The target was a ComEA family DNA-binding protein from Corynebacterium accolens.

Target sequence: PDPALADAPTAAPAGGDKISLNSATAAELMELNGVGEVTAEAIVSFREERGGFKDVEELLEVSGIGPAKFAKLKDDVQL

Starting nanobody, numbered sequentially along the chain: QVQLQESGGGLVQAGGSLRLSCAASGITIKGNYMAWYRQTPGKQRERIAIIFPLGYTTYVDSVKGRFTISRDDAKNTMYLQMNSLIPEDTAVYYCNLDVYKRGYSTDFWGRGTQVTVSS

Predicted complex (target, then binder):
């Protein structure tokens, strides 16, 4: 897919809402606390390999996301 | 043809323990999502424990610390160790296997095994 798309606001619902694990770009994922470029790319790669996340807790199987980082993220993400 | 067969249910006194087994045939459990659900009359089936494809496990709060999900890929069998049982654990327990590919779930279910916890 072409990363030049400028339509990120249409993928983001009303303010204060959670970031979608199955549709967010790497850039959008980097807005999460504790998620930099490496972690954002790991999340994207994981969902591409699996065809999407089934549960938010499946983030714990992503390289670079352990229990401490998951605790910081869990309330800010959704499928 | 895929079959999931639960065993190990029964009647147990409060404070006791049971170990449930779910033997799978017609499909390999390794690399798939497996879970235990339970259902009481008049309520929807609830997922109480899941083991993810790489082995991470999670539990609902009501069973955390008391129940342990595990699996033996060589025996193609999943387990639920249930300790410190209370009457509120009385339910039919179901084994679930989910083949999740390309964003699509295909769920297989066992027939269920009754667990009754007496006071």
């Amino acid at each position: 897919p072409d990363p030049a798309l400028a339509d990120a606001p249409t993928a983001a619902p009303a303010g204060g809402d959670k970031i979608s694990l199955n549709s967010a770009t790497a850039a959008e994922l980097m807005e999460l606390n504790g998620v930099g470029e490496v972690t954002a790319e790991a999340i994207v790669s994981f969902r591409e390999e699996r065809g999407g996340f089934k549960d938010v807790e499946e983030l714990l199987e992503v390289s670079g996301i352990g229990p401490a980082k998951f605790a910081k993220l869990k309330d800010d993400v959704q499928l | 043809q895929v079959q999931l067969q639960e065993s190990g249910g029964g009647l147990v006194q409060a404070g006791g323990s049971l170990r449930l087994s779910c033997a799978a045939s017609g499909i390999t459990i390794k690399g798939n999502y497996m879970a235990w659900y339970r259902q009481t009359p008049g309520k929807q089936r609830e997922r109480i424990a899941i083991i993810f494809p790489l082995g991470y496990t999670t539990y609902v709060d009501s069973v955390k610390g008391r129940f342990t999900i595990s699996r033996d890929d060589a025996k193609n069998t999943m387990y639920l160790q249930m300790n410190s049982l209370i009457p509120e654990d009385t339910a039919v327990y179901y084994c679930n296997l989910d083949v999740y590919k390309r964003g699509y779930s295909t769920d297989f279910w066992g027939r269920g095994t009754q667990v009754t916890v007496s006071s």

Every structure and binding outcome described here was computed rather than measured.

## Round 1: P53I, D98S, K101E

Bearing P53I in CDR2 and D98S and K101E in CDR3, the binder was predicted to bind less strongly than the starting design. Neither sequence settled into a reliable pose, so no contacts could explain the difference. The starting design was kept.

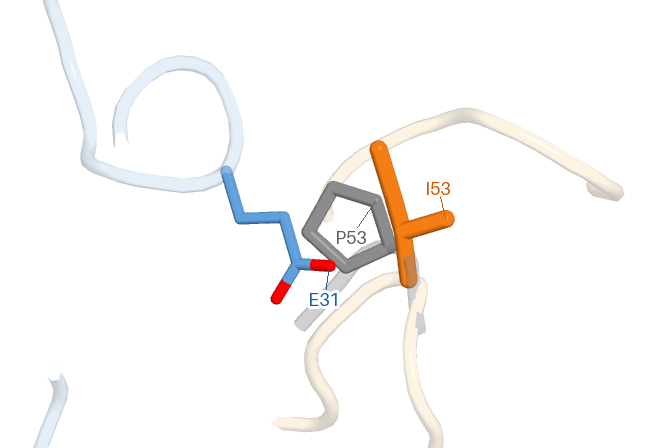
P53I near target Glu31, with the old binder overlaid on the new pose, the old side chain gray, the new one orange and target residues blue. Each close-up shows one of several predicted models, with close polar atoms joined by dashes; only those that persist from model to model count as bonds in the text.

## Round 2: F52Y, P53G, K101R

Once F52Y, P53G and K101R were made, the binder was expected to grip the target more tightly, and it became the best design so far. A defined pose emerged. In CDR2, Tyr52 lay against target Asp55, Glu57, Glu58 and Glu61 and hydrogen-bonded to Asp55, while the Gly53 backbone bonded to target Glu61. In CDR3, Arg101 only grazed target Glu49.

Tyrosine adds a hydroxyl that can donate to a carboxylate, and replacing proline frees a backbone NH. Either could have helped, but the changes came together, so none could be credited alone.

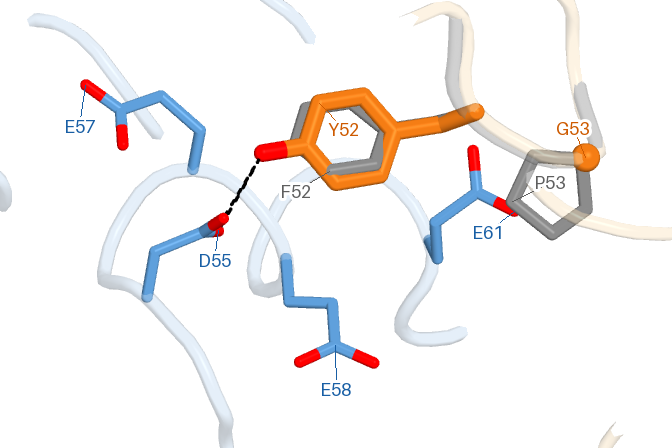
F52Y and P53G beside target Asp55, Glu57, Glu58 and Glu61.

## Round 3: G55R

G55R, in CDR2, was expected to weaken binding greatly and was dropped. Binder Gly55 had lightly touched target Glu61, and with arginine the pose became uncertain. Despite the nearby negative charge, the loop may have needed glycine's small size or backbone freedom.

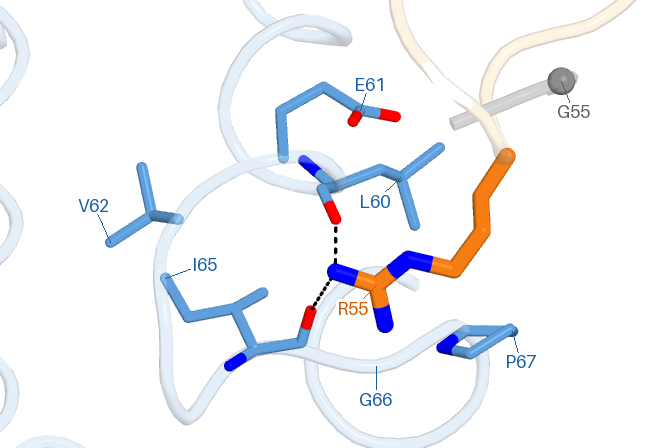
G55R near target Leu60, Glu61, Val62, Ile65, Gly66 and Pro67.

## Round 4: Y52L

The CDR2 change Y52L sharply weakened predicted binding and was discarded. Leucine could offer neither tyrosine's hydrogen bond to target Asp55 nor its flat ring, and no dependable pose remained. A purely hydrophobic side chain seemed a poor match for this acidic patch.

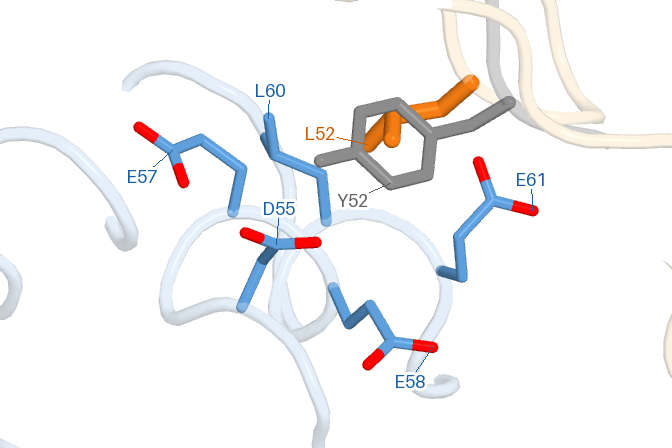
Y52L beside target Asp55, Glu57, Glu58, Leu60 and Glu61.

## Round 5: Y33V, L54S, Y100L

In models of the complex, the variant with Y33V, L54S and Y100L bound far less favorably than the best design so far and was set aside. Binder Tyr33, in CDR1, had hydrogen-bonded to target Arg50 and Glu58 and packed against Glu58 and Glu61. Binder Leu54 had met target Glu61 through packing and a backbone hydrogen bond, and Tyr100 had rested on target Arg50. The variant lacked a clear pose, and the loss could not be assigned to any one change.

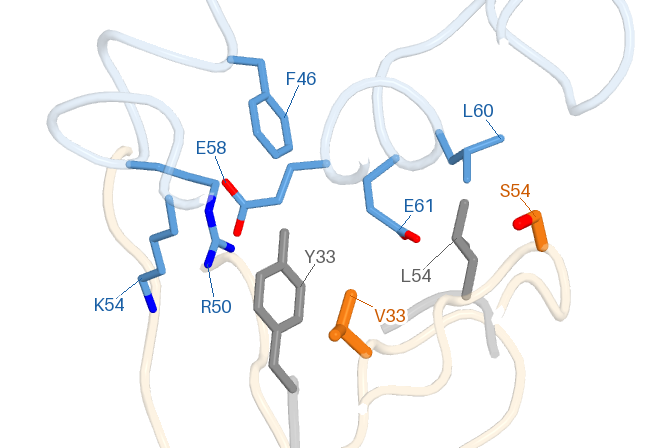
Y33V and L54S near target Phe46, Arg50, Lys54, Glu58, Leu60 and Glu61.

## Round 6: Y52R

Compared with the best design so far, the binder carrying Y52R showed a large loss of predicted affinity and was not kept. Arginine might in principle have paired with the carboxylates around Tyr52, yet the pose was lost. Complementary charge apparently could not replace the rigid ring and its hydroxyl.

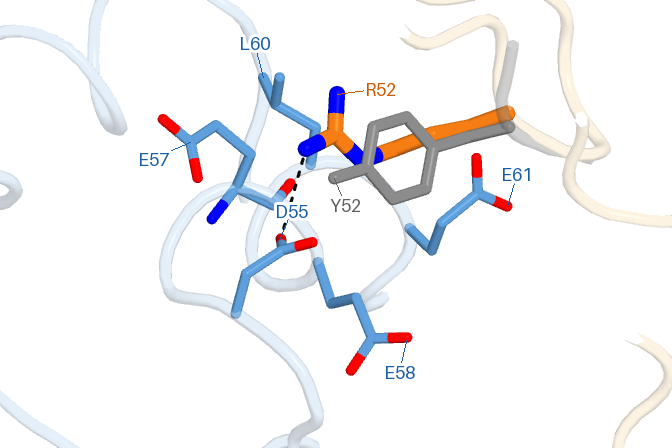
Y52R beside target Asp55, Glu57, Glu58, Leu60 and Glu61.

## Round 7: Y33D

Bearing Y33D, the binder was predicted to bind far less strongly, and the change was rejected. No reliable pose survived. Aspartate was probably too short to reproduce tyrosine's packing and hydrogen bonds, and it would have brought negative charge toward target Glu58 and Glu61.

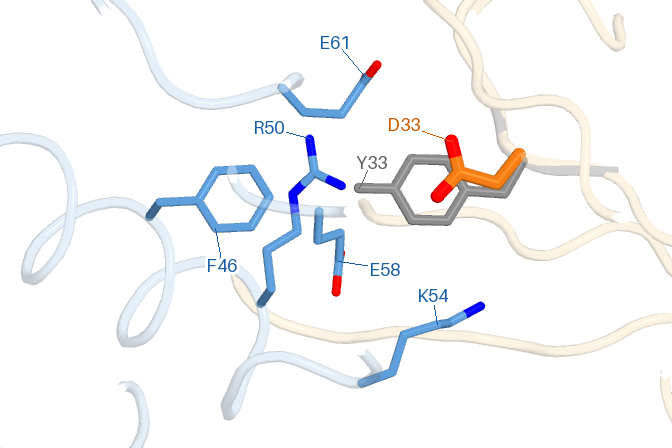
Y33D in the earlier pose, near target Phe46, Arg50, Lys54, Glu58 and Glu61.

## Round 8: Y100G

With Y100G in place, the binder was expected to hold the target more tightly, and this became the best design so far. Tyr100 had packed against target Arg50, which glycine only brushed. However, binder Tyr33 now packed against that arginine, binder Asp98 formed a salt bridge with it, and binder Gly103 made a backbone-to-backbone hydrogen bond with target Glu48. Removing the ring may have let CDR3 and the arginine settle into a better arrangement.

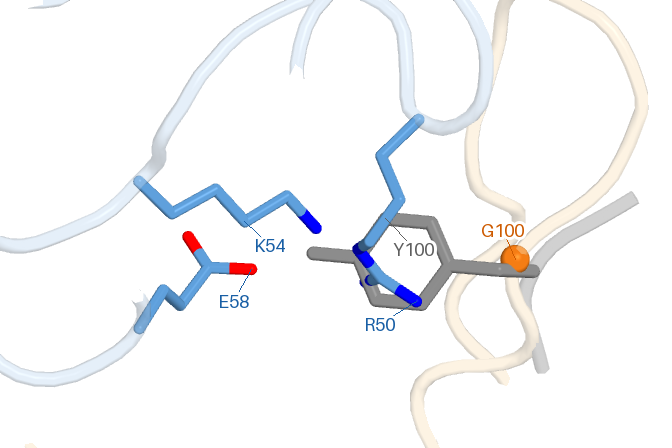
Y100G near target Arg50, Lys54 and Glu58.

## Round 9: Y52N

Y52N was expected to weaken binding severely and was dropped. The pose again became uncertain. Asparagine can donate hydrogen bonds, but it probably lacked the reach and surface to span the target's Asp55, Glu57, Glu58 and Glu61 as tyrosine had.

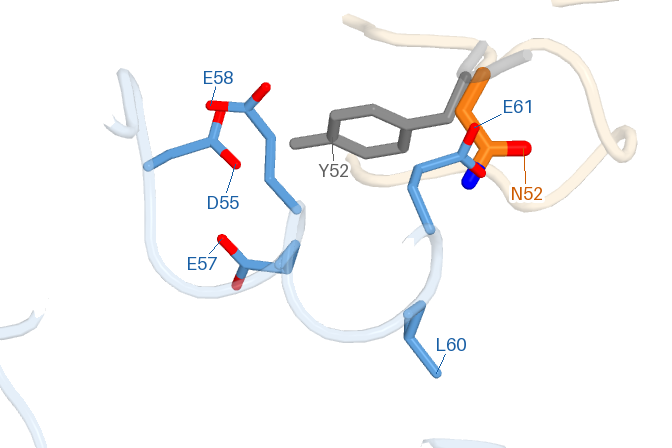
Y52N in the earlier pose, beside target Asp55, Glu57, Glu58, Leu60 and Glu61.

## Round 10: G53F

The CDR2 change G53F greatly reduced predicted binding and was discarded. Gly53 had hydrogen-bonded to target Glu61 through its backbone, whereas the variant had no trustworthy pose. A bulky side chain may have obstructed that close approach or altered the loop's turn.

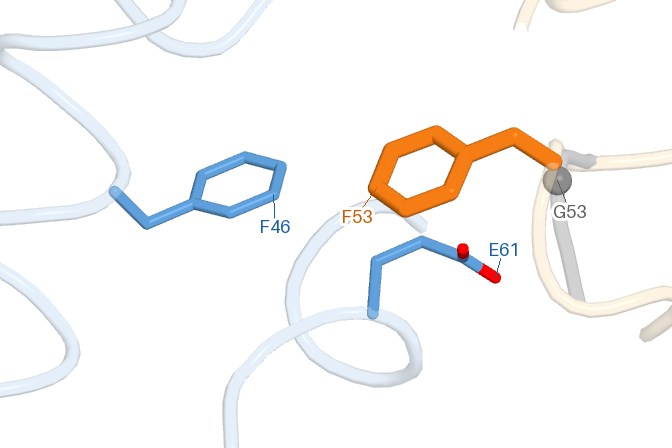
G53F near target Phe46 and Glu61.

## Round 11: D98A

In the modelled complex, the D98A variant bound far less favorably and was set aside. Binder Asp98 had formed salt bridges with target Arg50 and Lys54. Alanine removed the carboxylate and the pose did not hold, suggesting that this charge pairing anchored CDR3.

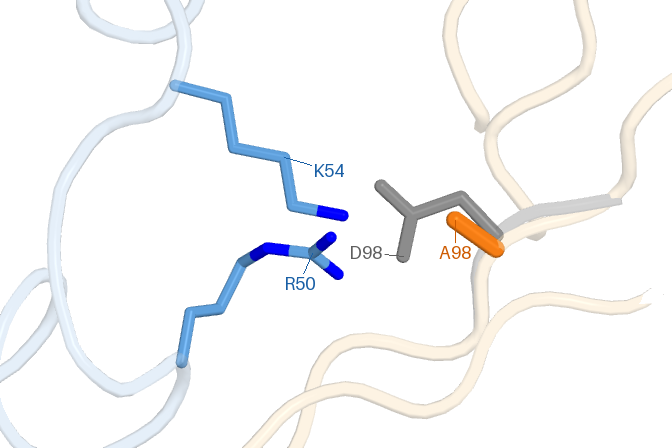
D98A in the earlier pose, near target Arg50 and Lys54.

## Round 12: D98R

Relative to the best design so far, the binder carrying D98R lost much of its predicted affinity and was not kept. It too lacked a settled pose. Besides forfeiting the salt bridges, arginine would have placed a positive charge beside target Arg50 and Lys54.

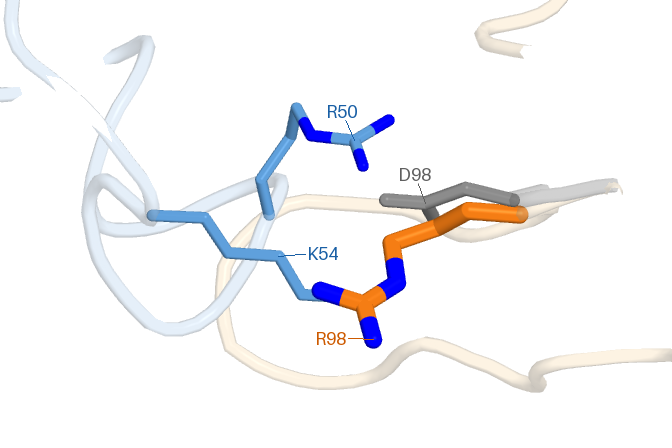
D98R in the earlier pose, near target Arg50 and Lys54.

## Round 13: Y33D, Y52H, L54H

Bearing Y33D, Y52H and L54H, the binder was predicted to bind far less strongly and was rejected. All the replaced residues had packed against target Glu61, and the tyrosines had also hydrogen-bonded to target Glu58 and Asp55, respectively. No clear pose remained. Y33D alone had been damaging in an earlier design, so little could be inferred about either histidine.

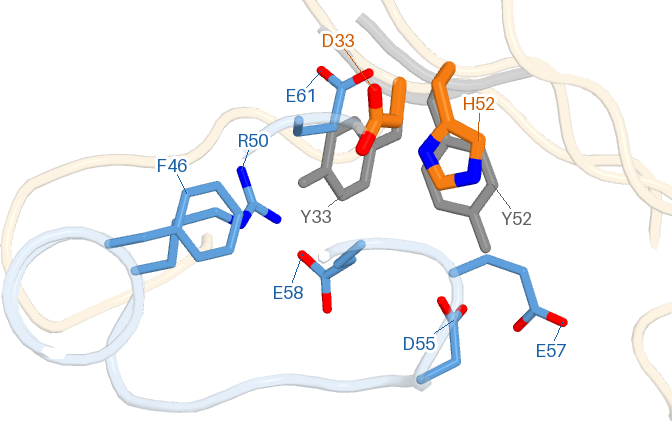
Y52H and Y33D in the earlier pose, near target Phe46, Arg50, Asp55, Glu57, Glu58 and Glu61.

## Round 14: Y104H

Once Y104H was made in CDR3, the binder was expected to grip the target far more tightly, and it became the best design so far. Histidine, like tyrosine, only skimmed target Glu49, Arg50 and Gly51, so its own contacts did not explain the gain.

Elsewhere, the backbone of binder Arg102 gained hydrogen bonds to target Glu49. Target Lys54 lost a hydrogen bond from binder Ser105 and a salt bridge with binder Asp107, and now lay near the like-charged framework residue Arg47. The smaller ring may have let the loop reseat with backbone pairing that outweighed these costs.

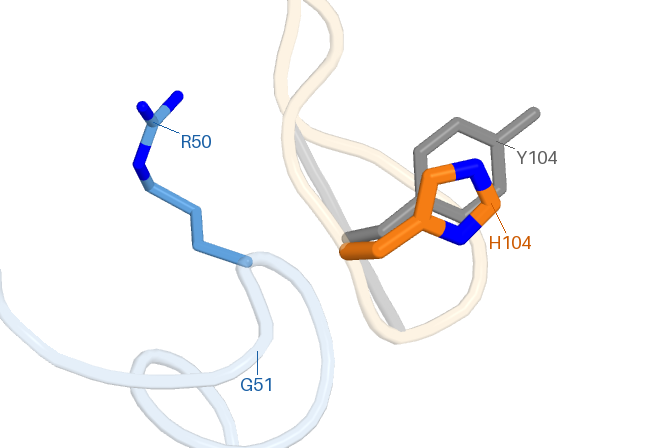
Y104H near target Arg50 and Gly51.

## Round 15: I50V, D98F, S105R

Together, I50V, D98F and S105R were expected to weaken binding greatly, and they were dropped. Binder Ile50 had only grazed target Lys54 and Asp55, and binder Ser105 target Arg50. The variant had no reliable pose. Losing Asp98's salt bridges was a plausible cause, given rounds 11 and 12, although the other changes may have contributed.

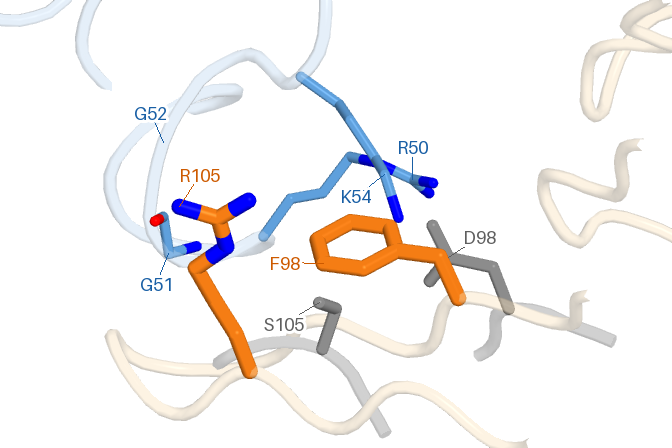
D98F and S105R near target Arg50, Gly51, Gly52 and Lys54.

## Round 16: Y33R

The CDR1 change Y33R sharply weakened predicted binding and was discarded. Arg33 formed salt bridges with target Asp55 and Glu58 and still packed against Glu58, but it gave up tyrosine's hydrogen bond to target Arg50 and its packing on Arg50, Lys54 and Glu61.

Binder Tyr52 also lost its hold on target Asp55. New packing by binder Tyr52, Tyr56 and Asp98 on target Leu60, Gly66 and Lys54, respectively, did not compensate. A neutral ring apparently suited this meeting place of opposite charges better than a charged side chain did.

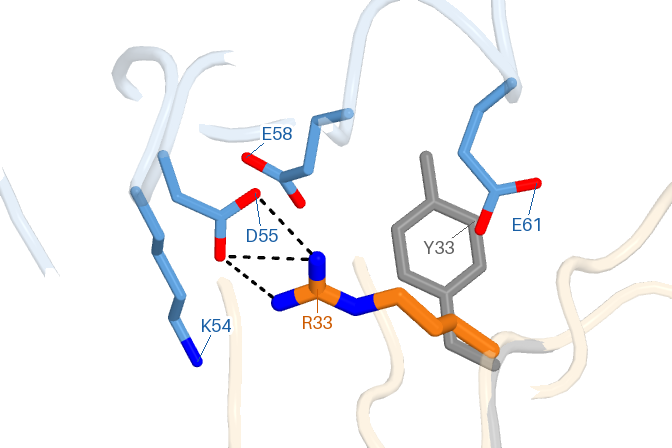
Y33R near target Lys54, Asp55, Glu58 and Glu61.

## Round 17: R101K, G103L, S105G

In the computed complex, the variant with R101K, G103L and S105G bound far less favorably and was set aside. Binder Gly103 had paired backbones with target Glu49, whereas Leu103 merely brushed target Gly51. The light contact at binder position 101 moved from target Glu49 to Arg50, and Gly105 made no lasting contact.

Hydrogen bonds from binder Arg102 to target Glu49 and from binder Tyr33 to target Arg50 also disappeared. CDR3 had probably shifted, though no single change was shown to be responsible.

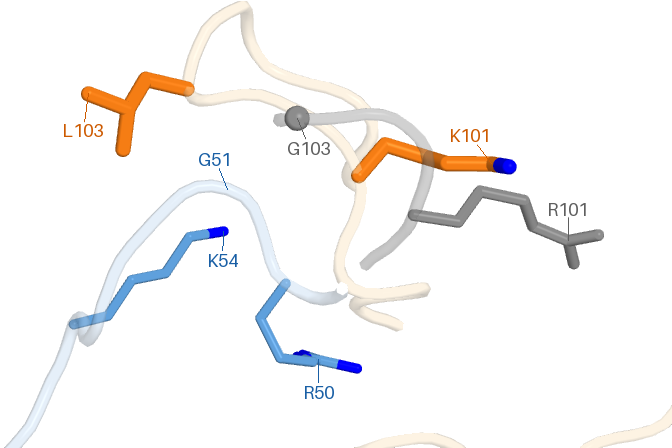
G103L and R101K near target Arg50, Gly51 and Lys54.

## The resulting design

The best design overall came from round 14 and carried F52Y, P53G, Y100G, K101R and Y104H. It had a confidently modelled interface and was predicted to bind far better than the starting nanobody.

Final sequence: QVQLQESGGGLVQAGGSLRLSCAASGITIKGNYMAWYRQTPGKQRERIAIIYGLGYTTYVDSVKGRFTISRDDAKNTMYLQMNSLIPEDTAVYYCNLDVGRRGHSTDFWGRGTQVTVSS

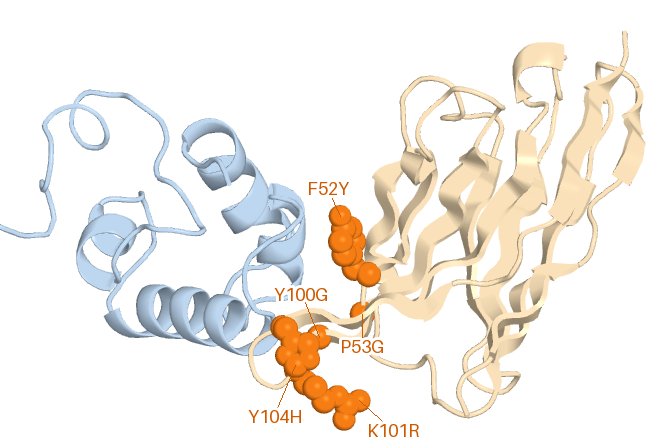
The whole final complex, with the target pale blue, the binder pale orange and side chains that differ from the start as orange spheres.

## What this target wants from a binder

The predictions favored tyrosine at binder positions 33 and 52, where a broad ring could pack against charged side chains while its hydroxyl formed hydrogen bonds. Tyr33 spanned target Arg50, Lys54, Glu58 and Glu61, and Tyr52 covered the acidic patch from target Asp55 to Glu61. Aspartate was favored at binder position 98, opposite target Arg50 and Lys54. Around these anchors, binder Tyr56 packed against target Leu60, Thr58 against target Glu57, and Arg47 paired with target Asp55.

Backbone contacts also carried the interface: binder Gly53 and Leu54 bonded to target Glu61, and binder Arg102 and Gly103 to target Glu49. The models preferred glycine at binder positions 53, 55 and 100 and histidine over tyrosine at 104, with Gly103 supported only by a combined change.

The predictions argued against replacing either anchoring tyrosine, removing the negative charge at position 98, or crowding the CDR2 glycines. Although much of the site was acidic, arginine at binder position 33, 52 or 55 lowered predicted affinity, suggesting that shape and hydrogen-bond geometry mattered more there than opposite charge.